A lone tryptophan sits on a helix of our target, a bacterial DM2 domain-containing protein, in a site where hydrophobic side chains mingle with lysines and arginines. We follow an antibody Fv against this site as a script makes swaps, each on the best design so far. Every structure and every change in binding here comes from computation, not measurement.

Here is the target: MKRKPNPAFMKPMTPSAALAAVVGAKPIPRTEVTKKIWAYIKKNDLQDSKNRRNINADDKLKPVFGGKKQVSMFEMTKLVNNHLS

And here is our starting antibody: VH: QVQLVQSGAEVKKPGSSVKVSCKASGGTFIKYPISWVRQAPGQGLEYLGEVTPRSNTANYNKKFKGRVTITADKSTSTAYMELSSLRSEDTAVYYCARPSDDDYGSGMALAYWGQGTMVTVSS VL: DVVMTQSPLSLPVTLGQPASISCRSSQSVVDALGVYGLNWFQQRPGQSPRRLIYKASDRDSGVPDRFSGSGSGTDFTLKISRVEAEDVGVYYCMQGLELPLTFGQGTKLEIK

The predicted pose of the binder on its target:
């Protein structure tokens, strides 16, 4: 029997224009947003070299991070969630 | 298969230092942090800190700040934990551990563990 | 630091019967996108810890399906549907959301 996903995080959410530059504009569940944001971070080597639990903003992530140059992985999820509706 | 092989047991006197090694194989060493966790006899697990091998920089549990140094050597795929100013309370098994290839979010931690290194601090 | 509290600390179980271990965190261990930083480990006598569960409910590779994790917010449970002799050991929950990583006290599972 397959595992049931958490239904609260399976509802499709619409990315803001800023977030859409990273994950696309199509409404997708938060679980898919997590996958896409981490794929982007790894492709662009955005984990901080001194502490890989911190994420450095490039030009696309900086608006998502509210103008901050670096945030923790935990703070990033809060900021990304604020860009979903 | 990812394997973490640690150096052998050590007997140390109070006030001295110990350096434990953790050689990684079967994976990409520089992609993942190596964490250090200890366990005193009959006690639970306690996190010491971790190293990011790519930059050889560490993050430490504040409890051990000033006494622990965690490093990585990319050329040998080996992480090290050095604990100084040893006390009898530092007698424990010291483990290294790293996350799995599942990189999604803050839920990843400590999927692979070394065999442990017993450090005994006695007069 | 996030405090992780396990109960019970000692769990004698009859072979073949279910077992349940609780873990409570002093603060939420779920991120805003729904990823739980909650892990369960098994430590058999004389062995290194082995991860059983990550993300609160995902079984690690090679972990039998009699092990299951559940919970949300601050309250989490590890269940073993039918305890086997090889399940003897100490079980730890751990939060991996924030540094320092913090563990519960451990629950010693024994066959009575």
């Amino acid at each position: 029997m397959k595992r049931k996903p958490n239904p609260a995080f399976m509802k499709p959410m619409t990315p803001s224009a800023a977030l859409a530059a990273v994950v696309g504009a199509k409404p997708i569940p938060r679980t898919e947003v997590t996958k896409k944001i981490w794929a982007y971070i790894k492709k662009n080597d955005l984990q901080d070299s001194k502490n890989r639990r911190n994420i450095n903003a490039d030009d696309k992530l900086k608006p998502v991070f509210g103008g901050k140059k670096q945030v923790s992985m935990f703070e990033m999820t809060k900021l990304v969630n604020n860009h979903l509706s | 298969q990812v394997q973490l092989v640690q150096s052998g047991a050590e007997v140390k006197k109070p006030g001295s230092s110990v350096k434990v090694s953790c050689k990684a194989s079967g994976g990409t060493f520089i992609k993942y942090p190596i964490s250090w966790v200890r366990q005193a006899p009959g006690q639970g697990l306690e996190y010491l800190g971790e190293v990011t091998p790519r930059s050889n920089t560490a993050n430490y549990n504040k409890k051990f700040k000033g006494r622990v140094t965690i490093t990585a050597d990319k050329s040998t795929s080996t992480a090290y934990m050095e604990l100084s100013s040893l006390r009898s309370e530092d007698t424990a098994v010291y483990y290294c551990a790293r996350p799995s290839d599942d990189d999604y979010g803050s839920g990843m931690a400590l999927a692979y563990w070394g065999q442990g290194t017993m450090v005994t601090v006695s007069s | 630091d996030v405090v992780m509290t396990q109960s019970p600390l000692s769990l004698p179980v009859t072979l073949g019967q279910p077992a349940s271990i609780s873990c409570r965190s002093s603060q939420s261990v779920v991120d805003a996108l729904g990823v739980y930083g909650l892990n369960w480990f098994q430590q058999r006598p004389g062995q290194s810890p082995r991860r059983l569960i990550y993300k609160a409910s995902d079984r690690d590779s090679g972990v039998p399906d009699r092990f299951s994790g559940s919970g949300s917010g601050t309250d989490f449970t590890l269940k073993i549907s039918r305890v086997e002799a090889e399940d003897v050991g100490v079980y730890y929950c751990m939060q991996g959301l924030e540094l320092p990583l913090t563990f519960g006290q451990g629950t010693k599972l024994e066959i009575k």

The prefixes H: and L: mark the heavy and light chains, and target residues have no prefix. Numbering runs sequentially along each chain.

We begin with L:L33V in CDR-L1, where the leucine nestles among R30, T34, T77, V80 and N81. The antibody bearing this swap is predicted to stick far worse than the starting design. No reliable pose emerges; valine is probably too short to reach between these helices.

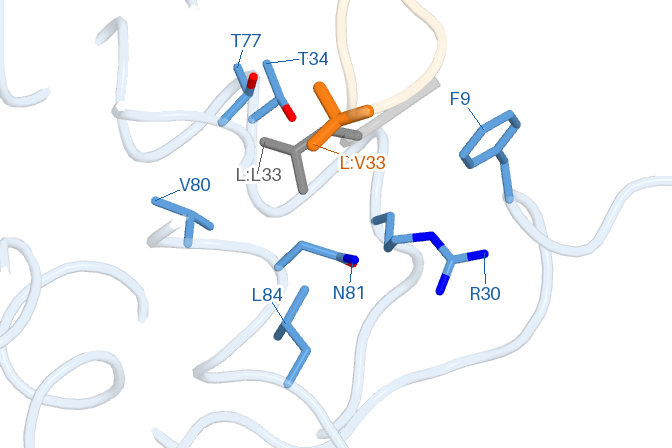
L:L33V is shown near T34, T77 and V80, with the old side chain gray, the new one orange and target residues blue. In every panel, a dashed line is a polar contact in that particular model; a bond that most other predictions lack is treated as absent in the text.

In the same loop, L:D31F replaces an aspartate resting against T77. Relative to the start, this makes a poorer predicted binder. The ring touches F74 and T77, but L:A32 loses K78 and L:L33 loses T34, so its bulk seems to unseat its neighbors.

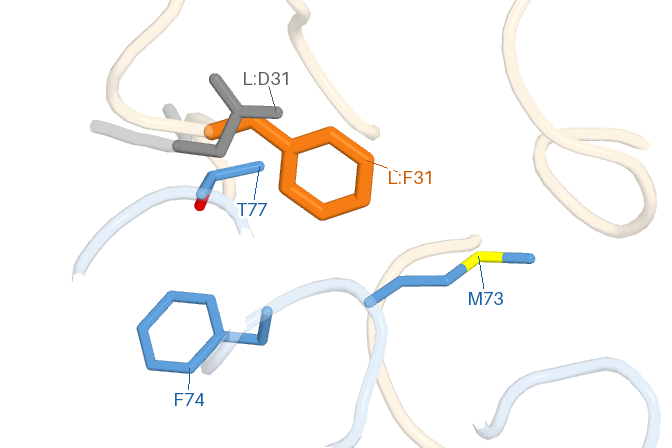
L:D31F appears beside M73, F74 and T77.

Next, H:T52I changes a CDR-H2 threonine lying against R52, while L:D31N changes that aspartate on T77. Once both are introduced, the modelled binding becomes far weaker. We have no trustworthy pose, and cannot divide the blame.

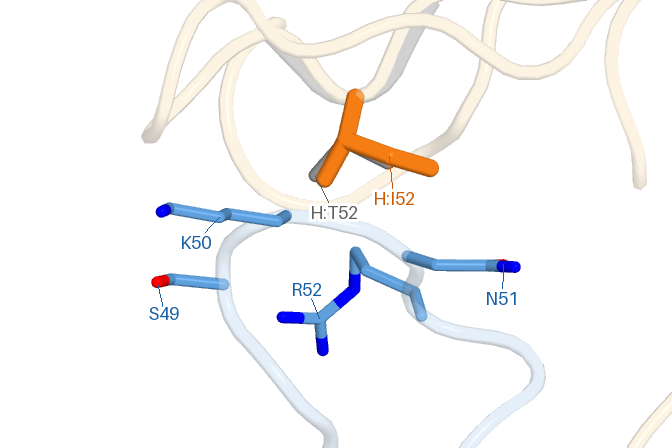
H:T52I is laid onto the earlier design's pose, near S49, K50, N51 and R52.

H:T52L alone replaces the same threonine on R52. This design is expected to hold the target less well than the start. The antibody shifts, and leucine meets N51 instead. A larger hydrophobic side chain may fit this polar loop poorly.

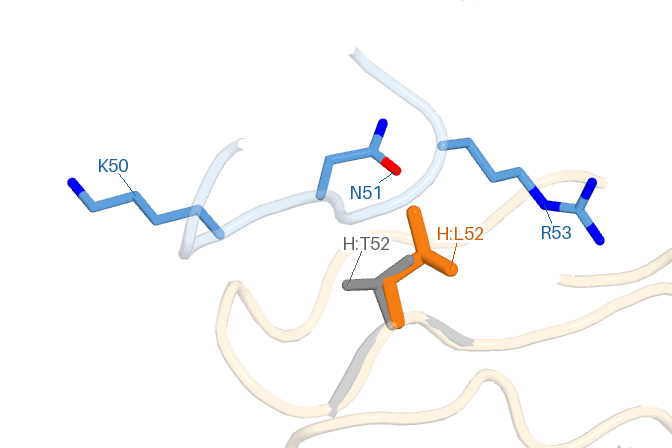
H:T52L is shown near K50, N51 and R53, with the old binder laid onto the new pose.

Further along, H:N59Y replaces an asparagine that just brushes N51. Compared with the start, we get a roughly equivalent predicted binder. The pose moves, tyrosine only grazes K50, and H:T57 loses its hydrogen bond to the K50 backbone. We keep the asparagine.

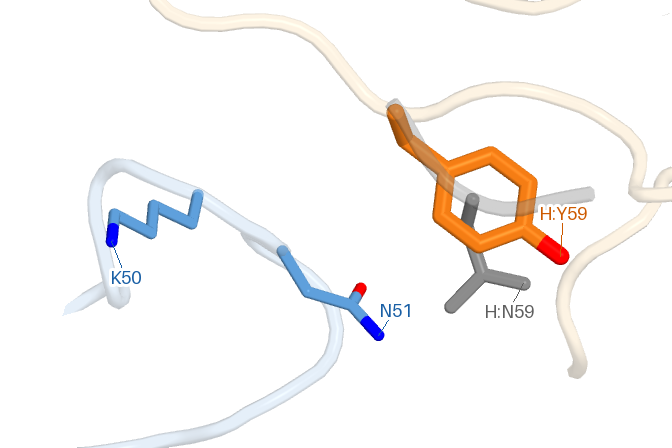
H:N59Y appears with K50 and N51.

Now take H:S55L, where the serine touches S49 and K50 and hydrogen-bonds to the S49 backbone. With leucine in place, computed binding becomes weaker. Leucine touches both residues but has no hydroxyl for that bond, a likely reason for the drop. H:T57 also stops resting on K50.

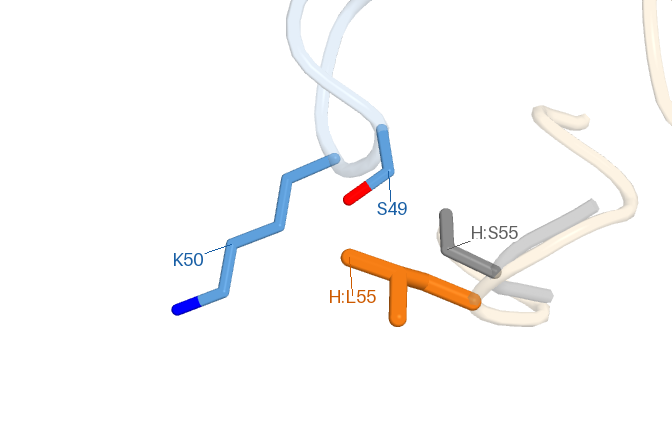
H:S55L is drawn beside S49 and K50.

H:T57P replaces a threonine that leans on K50 and hydrogen-bonds to the backbones of S49 and K50. The antibody carrying it is predicted to stick worse than the start. Proline makes no lasting contact, and the pose shifts: H:S55 leaves S49, L:L99 leaves R53, and H:K31 approaches the like-charged R52. The threonine apparently helps hold these loops in register.

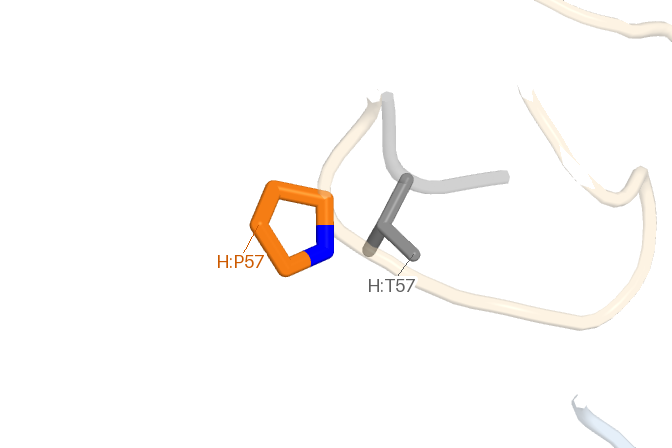
H:T57P is shown with the old binder laid onto the new pose and no target residue close enough to draw.

Back in CDR-L1, L:A32V changes an alanine that touches T77 and K78, its backbone hydrogen-bonded to T77. Against the start, this gives a poorer modelled binder. Valine touches T77 and N81, but the bond disappears and L:L33 loses T34. Branching may push the loop away from the helix.

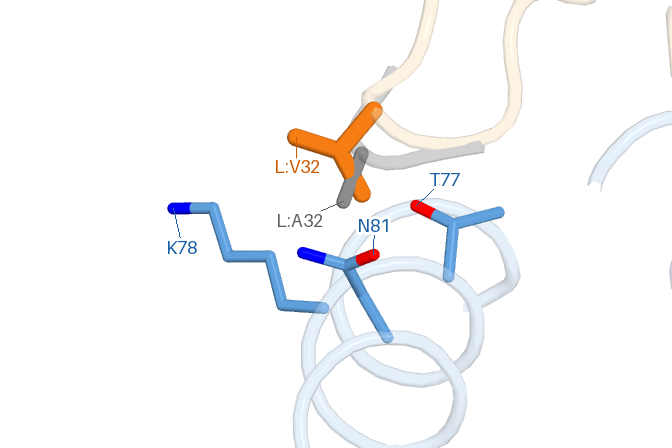
L:A32V appears with T77, K78 and N81.

L:A32T and L:L33F together change that alanine on T77 and K78 and the leucine between the helices. Once they are in, the antibody becomes a far weaker predicted binder, without a dependable pose. Crowding is plausible, though either swap could be responsible.

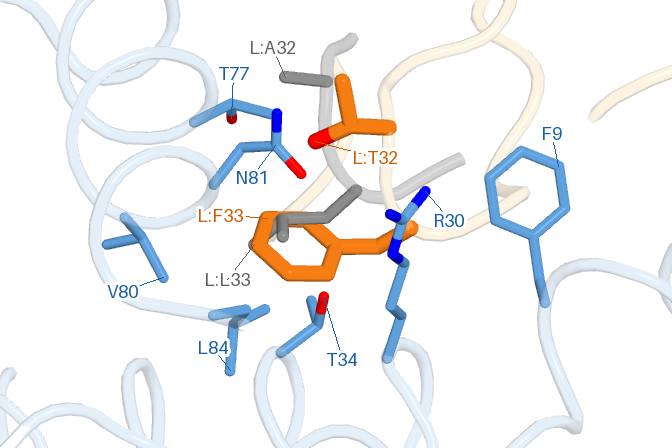
L:L33F and L:A32T are shown near R30, T34, T77, V80 and N81.

We move to CDR-H3 for H:S106P, where the serine has no consistent target contact. The antibody bearing proline is predicted to stick far better than the start. The ring only skims M73 and F74, and H:T57 loses its bond to K50, so contacts hardly explain the size of the gain. Proline may stiffen the loop in a useful shape. We carry it forward.

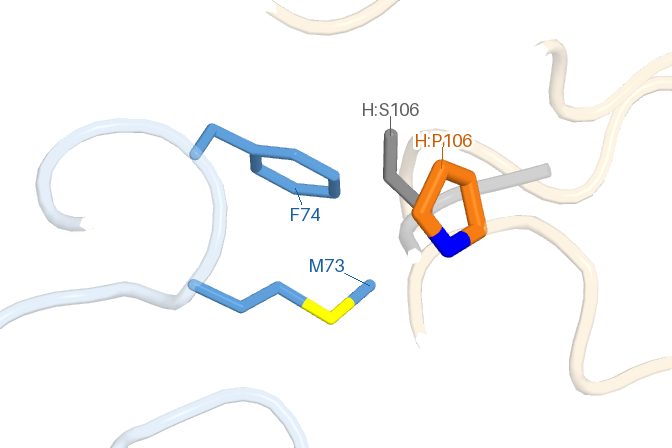
H:S106P is drawn with M73 and F74.

On that background come H:T52N and H:M108E. The threonine now touches S49 and R52, and the methionine lies against W38. Relative to the best design so far, the pair makes a better predicted binder. Asparagine hydrogen-bonds to the S49 backbone and still touches R52, while glutamate forms a salt bridge with R52. Elsewhere, H:Y32 gains a hydrogen bond to K42 and H:Y104 settles against K35. Both swaps seem suited to this polar, positive loop, and we keep them without crediting either alone.

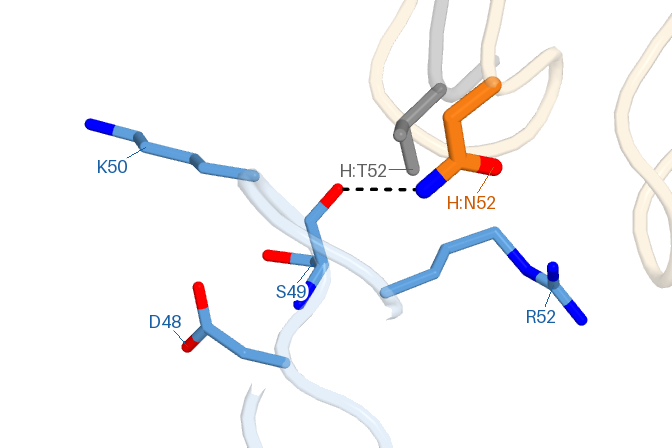
H:T52N appears beside D48, S49, K50 and R52.

In CDR-L2, L:R59D reverses the charge of an arginine with no stable target contact. Once it is introduced, modelled binding becomes neither tighter nor weaker. Aspartate just brushes M1 and K2, probably too loosely for its charge to help. The arginine stays.

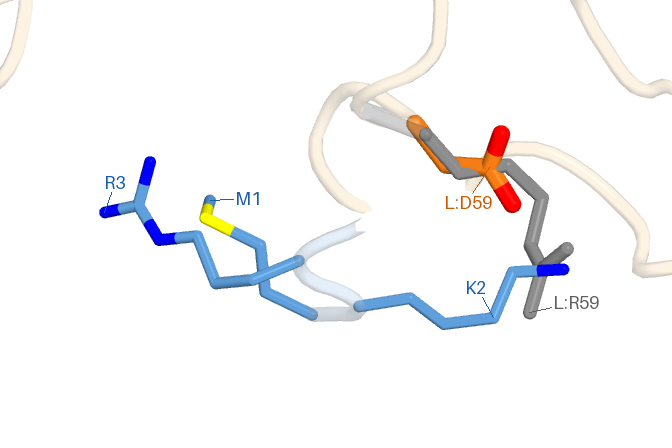
L:R59D is shown with M1, K2 and R3.

L:E98D shortens a CDR-L3 glutamate that grazes R53. This antibody is expected to stick about as well as the best design so far. Aspartate also merely grazes R53, suggesting a peripheral position, and we keep glutamate.

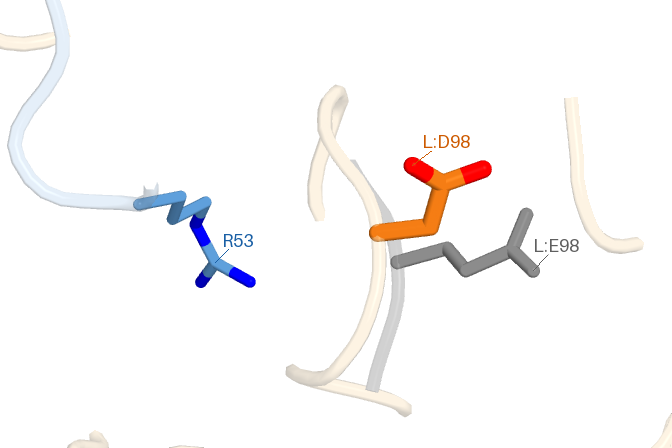
L:E98D is drawn next to R53.

Now L:G34F replaces a glycine in faint contact with F9, while L:D60A replaces an aspartate with no regular target partner. Compared with the best design so far, they make a poorer computed binder. Phenylalanine does settle against F9, and alanine finds no partner, so the contacts don't explain the loss.

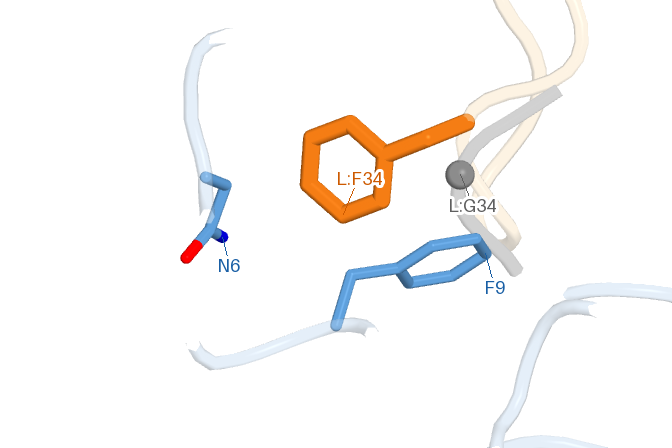
L:G34F appears with N6 and F9.

Another pair is H:P33M, at a CDR-H1 proline resting on R52, and L:R59Y, at that unengaged arginine. With both introduced, predicted binding becomes weaker. Methionine still touches R52, and tyrosine skims M1 and K2. K42 gains a salt bridge to H:E108 but loses hydrogen bonds to H:Y32 and the H:D101 backbone. That trade may be unfavorable, though neither swap is tested alone.

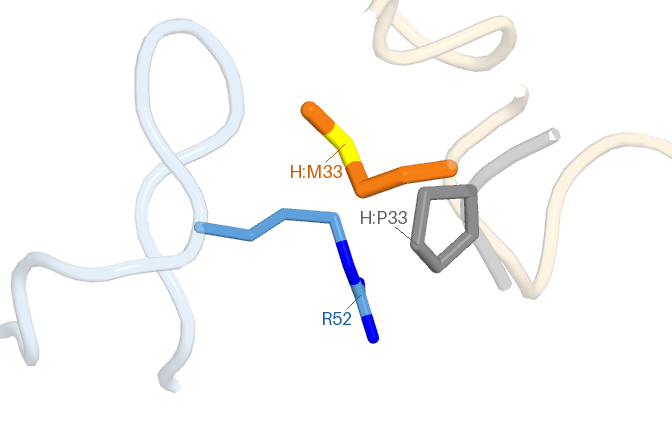
H:P33M is shown beside R52.

H:G105I puts a branched side chain on a CDR-H3 glycine that lightly touches W38 and M73. This antibody is predicted to stick far worse than the best design so far. Isoleucine finds no lasting contact and the pose shifts, separating H:Y32 from K42, H:P33 from R52 and H:R54 from D45. The loop probably needs glycine's small size or backbone freedom.

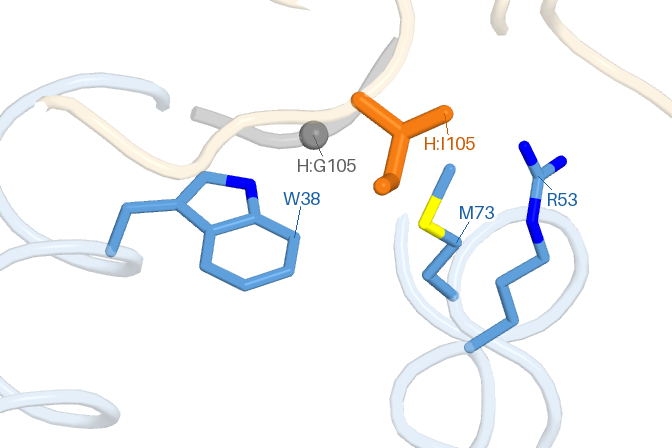
H:G105I is drawn with W38, R53 and M73.

H:E108D shortens the glutamate that forms the salt bridge with R52. Relative to the best design so far, it gives a poorer modelled binder. Aspartate makes no steady contact, and the bonds from H:Y32 and H:D101 to K42 vanish, as does the contact of H:Y104 with K35. The charge is unchanged, so reach seems to matter.

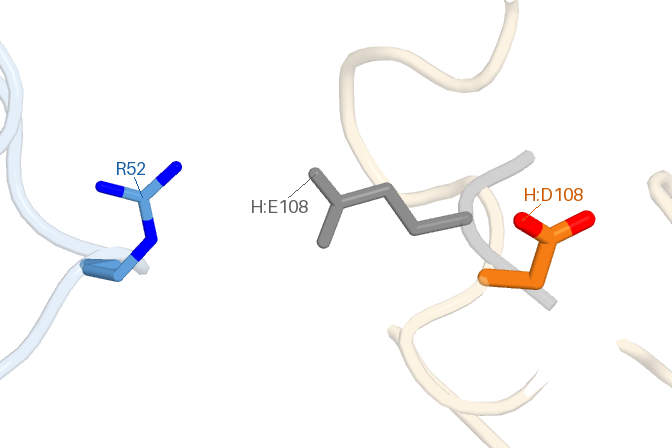
H:E108D appears with R52.

In CDR-L3, L:L97F replaces a leucine that lies against F74 and hydrogen-bonds through its backbone to R53. Once phenylalanine is introduced, the antibody becomes a tighter predicted binder, and we keep the swap. The partners are the same, so they don't tell us why; perhaps an aromatic ring fits F74 more fully.

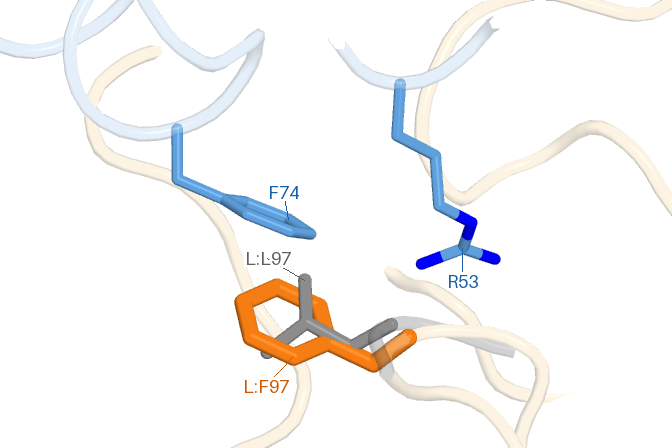
L:L97F is shown beside R53 and F74.

Our best design overall therefore carries H:T52N, H:S106P, H:M108E and L:L97F. It has a confidently modelled interface and is predicted to bind far better than the start.

Here is its sequence: VH: QVQLVQSGAEVKKPGSSVKVSCKASGGTFIKYPISWVRQAPGQGLEYLGEVNPRSNTANYNKKFKGRVTITADKSTSTAYMELSSLRSEDTAVYYCARPSDDDYGPGEALAYWGQGTMVTVSS VL: DVVMTQSPLSLPVTLGQPASISCRSSQSVVDALGVYGLNWFQQRPGQSPRRLIYKASDRDSGVPDRFSGSGSGTDFTLKISRVEAEDVGVYYCMQGFELPLTFGQGTKLEIK

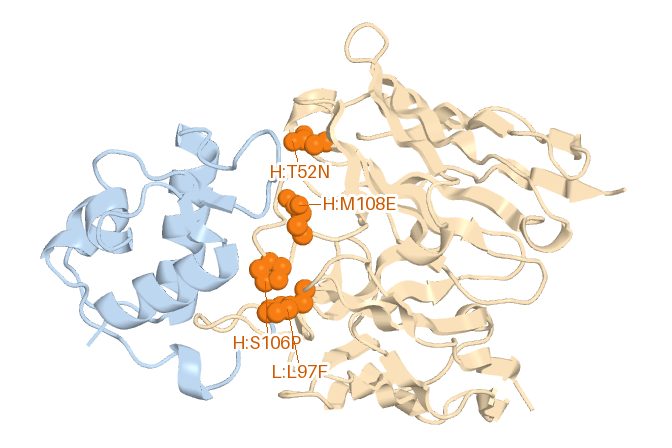
The whole final complex shows the target in pale blue, the antibody in pale orange and the changed side chains as orange spheres.

So what does this target want? Along its helices, the predictions favor a close hydrophobic fit: leucine at L:33 among T34, T77 and V80, a small alanine at L:32, and phenylalanine at L:97 against F74. In CDR-H3, where H:Y104 rests on K35 and our tryptophan, W38, they favor glycine at H:105 followed by proline at H:106, which ends up against M73 and F74.

Along the loop from S49 to R53, they favor compact polar side chains that can hydrogen-bond to backbone, with serine at H:55 and threonine at H:57. They also favor asparagine at H:52 together with glutamate at H:108, an acid long enough to reach R52.

What they disfavor is putting hydrophobic residues at H:52, H:55 or H:57, adding bulk at L:31, L:32 or H:105, and shortening L:33 or H:108. In these models, a new contact is seldom worth disturbing the ones around it.